# Tuning a minibinder against a bacterial nucleoside diphosphate kinase regulator

The binder covers a patch of the bacterial nucleoside diphosphate kinase regulator where strands, loops and short helical stretches meet. Aromatic side chains and prolines offer nonpolar surface there, with charged residues nearby.

Target sequence: MTNRTIHITAPDMERLRTLIADLGGGPRGGGGGGSGDDRDRPYLAVLTTELARAVVVGQDEIPPDVVTMNSRVRLRDGRRTWIMTLVFPENADPEEGCISVLAPLGAAILGCRVGQSVRFRVPGGEERSCDILNILYQPEAAGDLHL

Starting binder, 94 residues: SEELAKEIFEMAEEVVDLGAMSPVMLYTIPELGPRGLLFFLQRLYPTIQRKLREAEEGTSPEIKTEEERLQAIENYKKGLIIVKKMIAIAKEMV

In silico complex, binder last:
Amino acid sequence: MTNRTIHITAPDMERLRTLIADLGGGPRGGGGGGSGDDRDRPYLAVLTTELARAVVVGQDEIPPDVVTMNSRVRLRDGRRTWIMTLVFPENADPEEGCISVLAPLGAAILGCRVGQSVRFRVPGGEERSCDILNILYQPEAAGDLHL
Amino acid sequence: SEELAKEIFEMAEEVVDLGAMSPVMLYTIPELGPRGLLFFLQRLYPTIQRKLREAEEGTSPEIKTEEERLQAIENYKKGLIIVKKMIAIAKEMV
């Protein structure tokens, strides 16, 4: 199974590493078996692995066709198109279309480019895929650098 | 359990196919813990009830024909039945 190279801005990488550390999902060992409110986050390990392989770039250097944190993205899953915003977990909001980077789809699209297809697992282990059709808003391209 | 989570996700896919829930809501479900899932479903149920009332009253802006309206009413009623079952399952997970 071959992982794609992904590109992540330096500020996003720093904040994502802090998030992962605070959740205790890595090799820190601080969480033990008692991660009660988040024990069903099997995708934290996937995100950790993807970040370890990512190419870190400056906010000025990230291409506008790369999905960054807080980007608004149009996707297609084979039956229909729809729009999501990729957010940090504290801003997750299903009714507003805001999907956490800790969700399977969120972890799969971070750092990917327009035109790529991403694969992710849903409950039960079945694989799904989505096509990244276009980015409607990328904070870096819009000059919104303090999100 | 993983088997219950799979069942919930598959039922949610059916609710999306009926037009009673958006695709973005579907893909937030795997992130939710059992309590978050229950809270989400308990809010979804009255949202679908409101959409059903709007279809019944002819006040839905996206419905253009009587045939579409009658189909939407049937679909929202089916969606409510499915979401009620999902709530029962989510309570077992909590």

All structures and binding outcomes here are computer predictions, not measurements. Each design mutates the best binder so far, called the working design, and is compared with it.

## Phe9→Glu + Glu31→Asp

Does the binder attach better after Phe9→Glu + Glu31→Asp?

Prediction: No, it attaches far less well.

The binder's Phe9, in helix 1, lies against target Val122 and Pro123, while its Glu31, in helix 2, meets target Ser100 and Ala103. The mutant has no reliable placement. Putting a charge on a nonpolar patch and shortening residue 31 could both hurt.

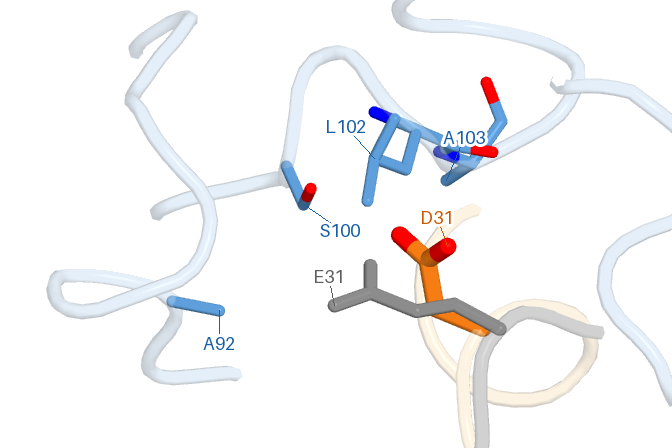
Glu31→Asp, overlaid on the earlier pose near target Ser100, Leu102 and Ala103, with the old side chain gray, the new one orange and target residues blue. Only one of the repeated predictions is pictured each time, with dashes for its possible hydrogen bonds; the text follows the consensus of the predictions, so the two can differ.

## Glu2→Gln + Val16→Ile + Arg43→Met

True or false: Glu2→Gln + Val16→Ile + Arg43→Met costs the binder some binding.

Prediction: True, much is lost.

The binder's Ile16 rests more fully on target Arg80, and its Glu13 gains a salt bridge there. However, uncharged Met43 in helix 3 gives up the bridge to target Glu95, Gln2 makes no lasting contact, and binder Lys6 leaves target Pro123. These losses may outweigh the gains.

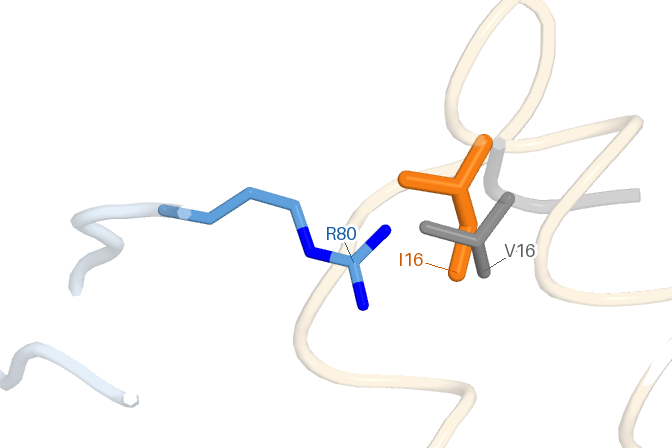
Val16→Ile beside target Arg80.

## Lys6→Tyr + Tyr27→Phe

Is Lys6→Tyr + Tyr27→Phe bad news for binding?

Prediction: Yes, it is bad news.

The binder's Tyr6 keeps lysine's contacts with target Pro123 and Gly124. Its Phe27, in helix 2, still sits against target Trp82, Leu105 and Phe120, but lacks the hydroxyl that hydrogen-bonds to target Asp77. That bond is a plausible cause, though Tyr6 may contribute.

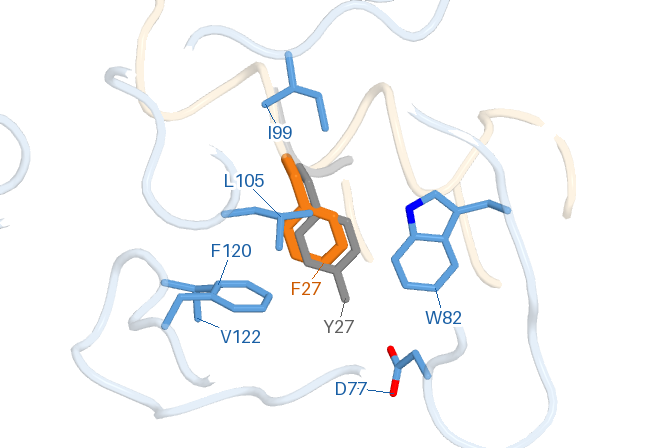
Tyr27→Phe among target Asp77, Trp82, Leu105 and Phe120.

## Val24→Leu + Pro30→Arg

Is binding better after Val24→Leu + Pro30→Arg, or not?

Prediction: It is much worse.

In helix 2, the binder's Val24 fits against target Trp82, Gly97 and Ile99, and its Pro30 against target Pro104 and Pro123. Both replacements are larger and may crowd these sites, but no dependable pose emerges to confirm it.

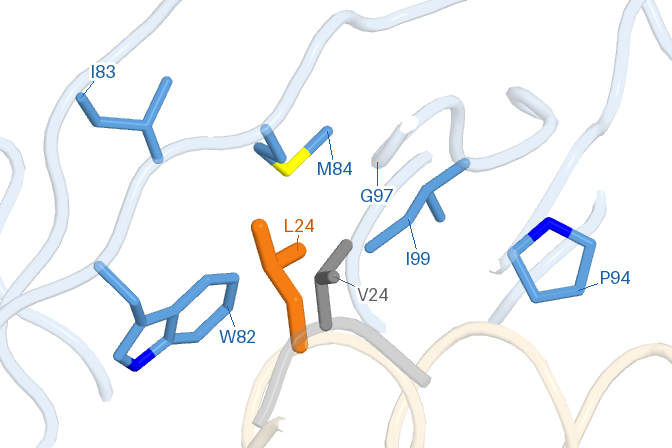
Val24→Leu, overlaid on the earlier pose near target Trp82, Gly97 and Ile99.

## Gly36→Thr + Pro46→Glu

Say we introduce Gly36→Thr + Pro46→Glu. Gain, loss, or no real change in binding?

Prediction: Gain.

Neither original helix 3 residue has a steady hold on the target. Thr36 now hydrogen-bonds to the backbone and side chain of target Asp37, although binder Met25 slips off target Glu95. Glu46 makes no lasting contact, but replacing proline may steady the helix, so either mutation could help. This becomes the working design.

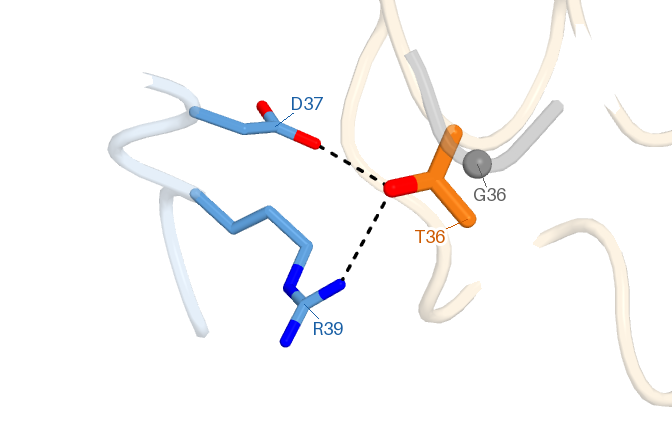
Gly36→Thr near target Asp37 and Arg39.

## Met25→Glu + Arg35→Lys

Does Met25→Glu + Arg35→Lys help the binder attach?

Prediction: No, it attaches about as before.

The binder's Glu25, in helix 2, touches target Pro94 as methionine does. Lys35, in helix 3, loses arginine's contact with target Asp37. Binder Asp17 also loses a salt bridge to target Arg80, and binder Val24 leaves Pro94. The contacts do not explain why this is tolerated. The working design is unchanged.

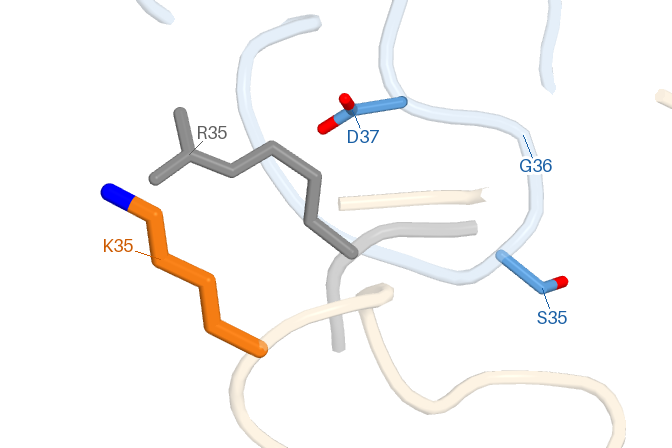
Arg35→Lys near target Ser35, Gly36 and Asp37.

## Glu2→Leu + Lys6→Asn

True or false: Glu2→Leu + Lys6→Asn weakens binding.

Prediction: True, by a large margin.

In the working design, binder Lys6 lies along target Pro123 and Gly124 and forms a salt bridge with target Glu126. Short, neutral Asn6 keeps only Gly124, while Leu2 shifts from Gly124 to Pro123. Binder Phe9 also trades Pro123 for target Arg128, suggesting that helix 1 sits less well on this loop.

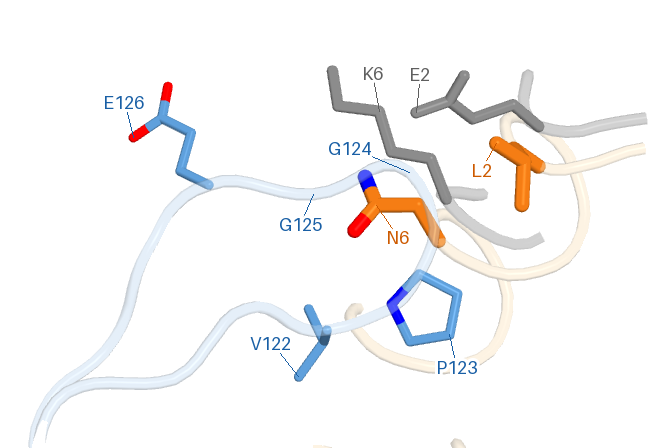
Lys6→Asn and Glu2→Leu along target Pro123, Gly124 and Glu126.

## Leu26→Tyr + Tyr27→Ser + Pro30→Val

Does Leu26→Tyr + Tyr27→Ser + Pro30→Val spell trouble for binding?

Prediction: Yes, serious trouble.

The binder finds no convincing pose. Serine is too small to replace Tyr27's ring against target Trp82, Leu105 and Phe120, a likely cost. Yet the design also alters Pro30, which touches target Tyr43, Pro104 and Pro123, and Leu26, which only grazes target Arg80.

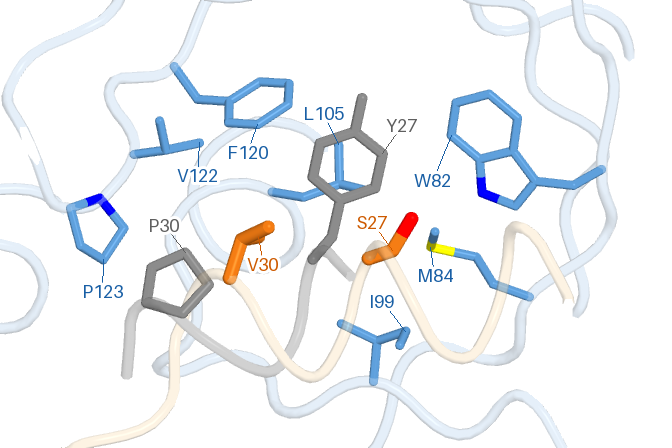
Tyr27→Ser and Pro30→Val near target Trp82, Leu105, Phe120 and Pro123.

## Gly19→Asn + Val24→Thr + Pro61→Glu

After Gly19→Asn + Val24→Thr + Pro61→Glu, is binding better or not?

Prediction: Better, yes.

Threonine is about valine's size but carries a hydroxyl. The binder's Thr24 keeps contact with target Pro94, Gly97 and Ile99 and adds a hydrogen bond to target Trp82. Binder Met25 regains target Glu95, and binder Glu10 no longer lies close to the like-charged target Glu126.

Thr24 offers the most direct explanation, though loop residues Asn19 and Glu61 could help without touching the target. All three carry forward into the new working design.

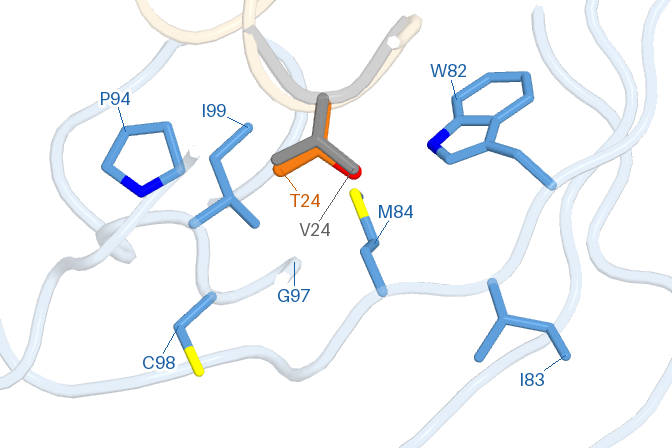
Val24→Thr among target Trp82, Pro94, Gly97 and Ile99.

## Glu13→Arg + Glu31→Gln + Arg35→His

Suppose we make Glu13→Arg + Glu31→Gln + Arg35→His. Does binding rise, fall or hold?

Prediction: It falls sharply.

Reversing the charge at binder position 13, in helix 1, turns a salt bridge with target Arg128 into likely repulsion, despite a new bridge to target Glu126. His35 loses the bridge to target Asp37. Gln31 swaps a hydrogen bond with target Ser35 for one to the backbone of target Ser100, and leaves target Leu102. Poorer charge matching may explain the drop.

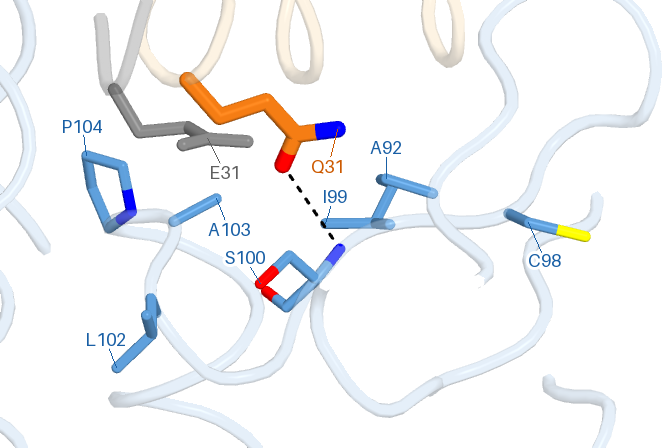
Glu31→Gln near target Ser100, Leu102 and Ala103.

## Pro30→Val + Leu32→Thr

Will the binder attach better with Pro30→Val + Leu32→Thr?

Prediction: No, it attaches less well.

The binder's Val30 keeps target Pro104 and Pro123 but loses target Tyr43, while binder Arg43 gains a salt bridge to target Asp93. Proline's ring may simply fit better. Loop position 32 has no steady contact either way, though an indirect effect is possible.

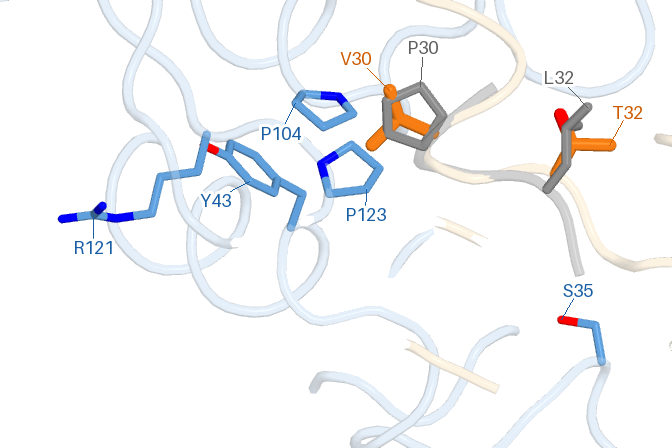
Pro30→Val and Leu32→Thr near target Tyr43, Pro104 and Pro123.

## Phe9→Met + Ser22→Val

True or false: binding suffers with Phe9→Met + Ser22→Val.

Prediction: True, it suffers heavily.

No trustworthy pose results. Methionine is nonpolar, but may not replace the flat ring of binder Phe9 against target Val122 and Pro123. Binder Ser22 only brushes target Pro94, yet valine there could disturb the loop leading into helix 2.

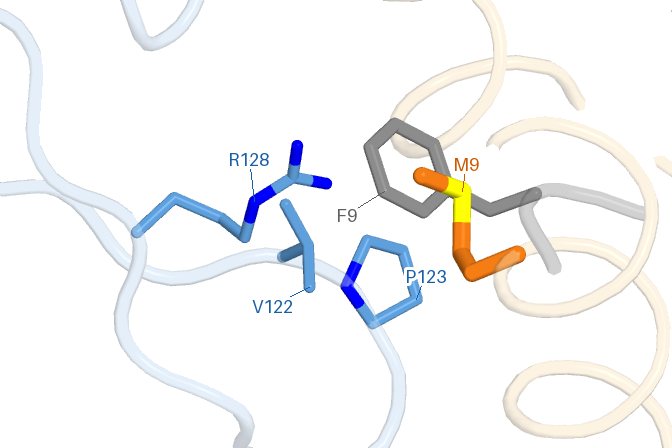
Phe9→Met near target Val122, Pro123 and Arg128.

## Glu13→Asp + Met25→Gln

Would Glu13→Asp + Met25→Gln be bad news for binding?

Prediction: Yes, very bad news.

The binder's Asp13 bridges both target Arg80 and Arg128, so an extra salt bridge is no guarantee. Gln25 keeps target Pro94 but loses Glu95. Binder Pro30 also leaves target Tyr43, and binder Phe40 leaves Pro94. Perhaps the shorter acid draws the binder out of position, or glutamine fits less well.

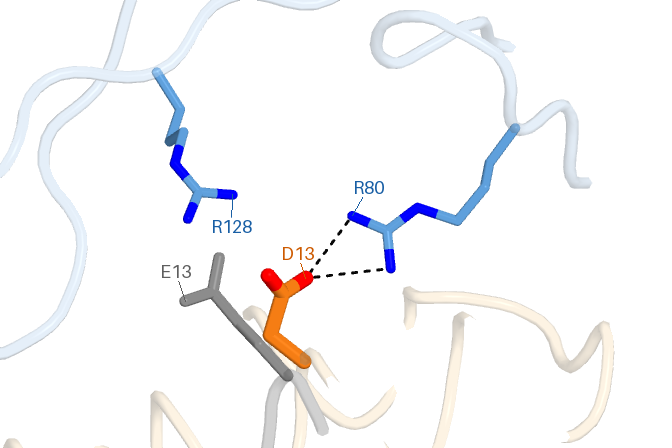
Glu13→Asp with target Arg80 and Arg128.

## Met25→Glu + Pro30→Ala

Does binding improve with Met25→Glu + Pro30→Ala, or not?

Prediction: No, it gets far worse.

The binder's small Ala30 keeps only target Pro123, losing Tyr43 and Pro104. Glu25 loses target Glu95, and binder Thr24 leaves target Pro94. The earlier tolerance of Glu25 casts suspicion on Ala30, although that working design had no Met25 contact with Glu95 to lose.

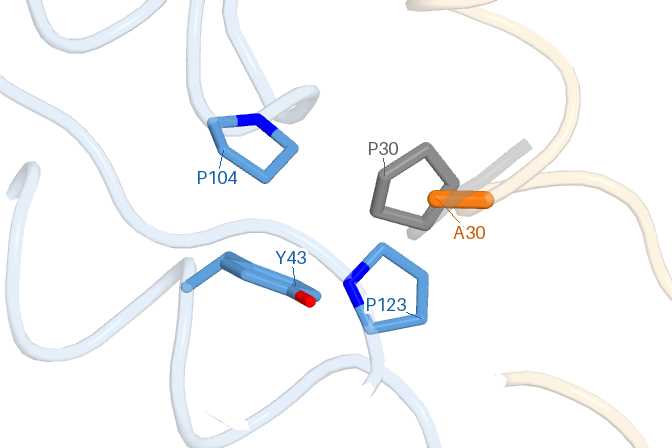
Pro30→Ala near target Tyr43, Pro104 and Pro123.

## Glu2→Met + Lys6→Tyr + Pro23→Phe

Say we try Glu2→Met + Lys6→Tyr + Pro23→Phe. Gain, loss, or little change in binding?

Prediction: A large loss.

In helix 2, binder Pro23 touches target Trp82, and Phe23 also reaches target Asp77 and Arg80. Its bulk may displace neighbors, since binder Tyr27 loses its bond to Asp77 and binder Val16 leaves Arg80. Met2 also forfeits a hydrogen bond to the backbone of target Gly124, while Tyr6 preserves lysine's packing.

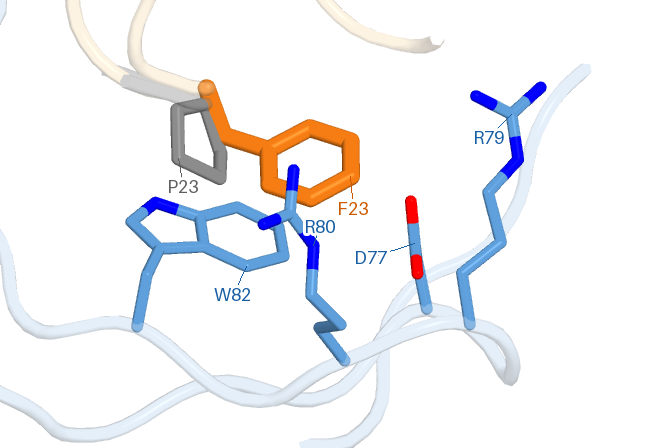
Pro23→Phe among target Asp77, Arg80 and Trp82.

## Ala5→Asn + Met25→Val + Glu31→Tyr

Does the binder hold on better after Ala5→Asn + Met25→Val + Glu31→Tyr?

Prediction: No, far less well.

The binder's Asn5, in helix 1, gains a hydrogen bond to target Arg39, while Val25 loses target Glu95. Tyr31 abandons target Ser35 and Leu102, bonds to the backbone of target Arg121, and lies against target Tyr43 and Pro104. Binder Pro30 loses those last two partners, suggesting that the new ring displaces it.

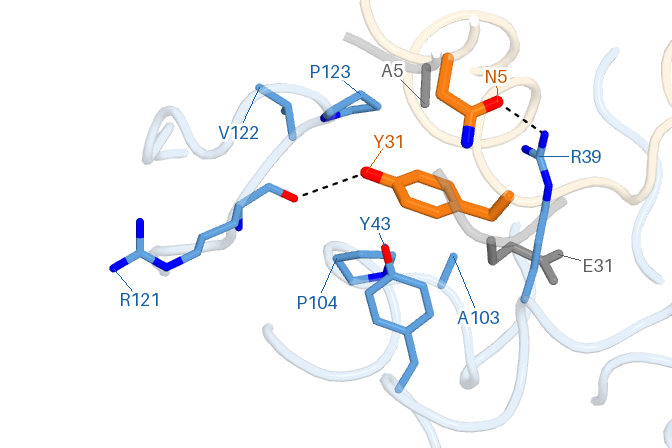
Glu31→Tyr and Ala5→Asn near target Arg39, Tyr43, Pro104 and Arg121.

## What this target wants from a binder

The best design carries Gly19→Asn + Val24→Thr + Gly36→Thr + Pro46→Glu + Pro61→Glu. It is predicted to bind far better than the starting binder, with a confidently modelled interface.

Final sequence: SEELAKEIFEMAEEVVDLNAMSPTMLYTIPELGPRTLLFFLQRLYETIQRKLREAEEGTSEEIKTEEERLQAIENYKKGLIIVKKMIAIAKEMV

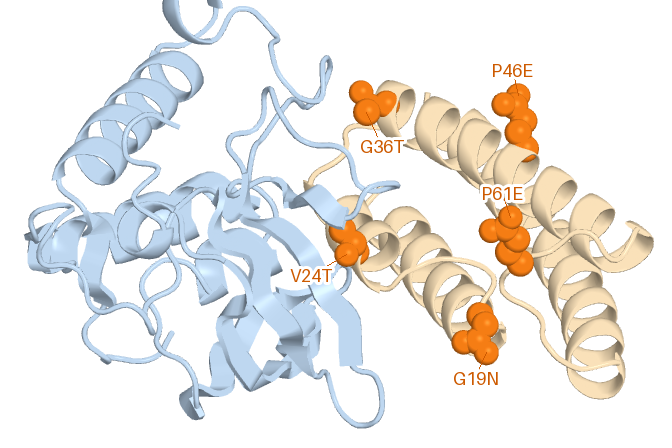
The final complex, with the target pale blue, the binder pale orange and side chains that differ from the start as orange spheres.

Because mutations come in groups, preferences at single positions are inferences. In the binder's helix 2, the predictions favor compact Pro23 and Thr24 beside target Trp82, with threonine supplying a hydrogen bond. They favor Tyr27, whose ring meets a nonpolar patch while its hydroxyl reaches target Asp77, and Pro30 against target Tyr43, Pro104 and Pro123. Glu31 appears suited to bonding with target Ser35, while the case for Met25 is less certain.

In helix 1, they favor Glu2 and Lys6 along the target's Pro123–Gly124 loop, aromatic Phe9 on target Val122 and Pro123, and glutamate at position 13 facing target Arg128. In helix 3, the final model places binder Phe40 on target Pro94, pairs binder Arg35 with target Asp37, and bonds the small, polar Thr36 to the backbone of target Ser35.

The predictions argue against adding bulk at binder positions 23, 24 and 31, replacing Phe9, Tyr27 or Pro30, and facing target Arg128 with a positive charge. They favor new hydrogen bonds that leave the existing packing largely intact.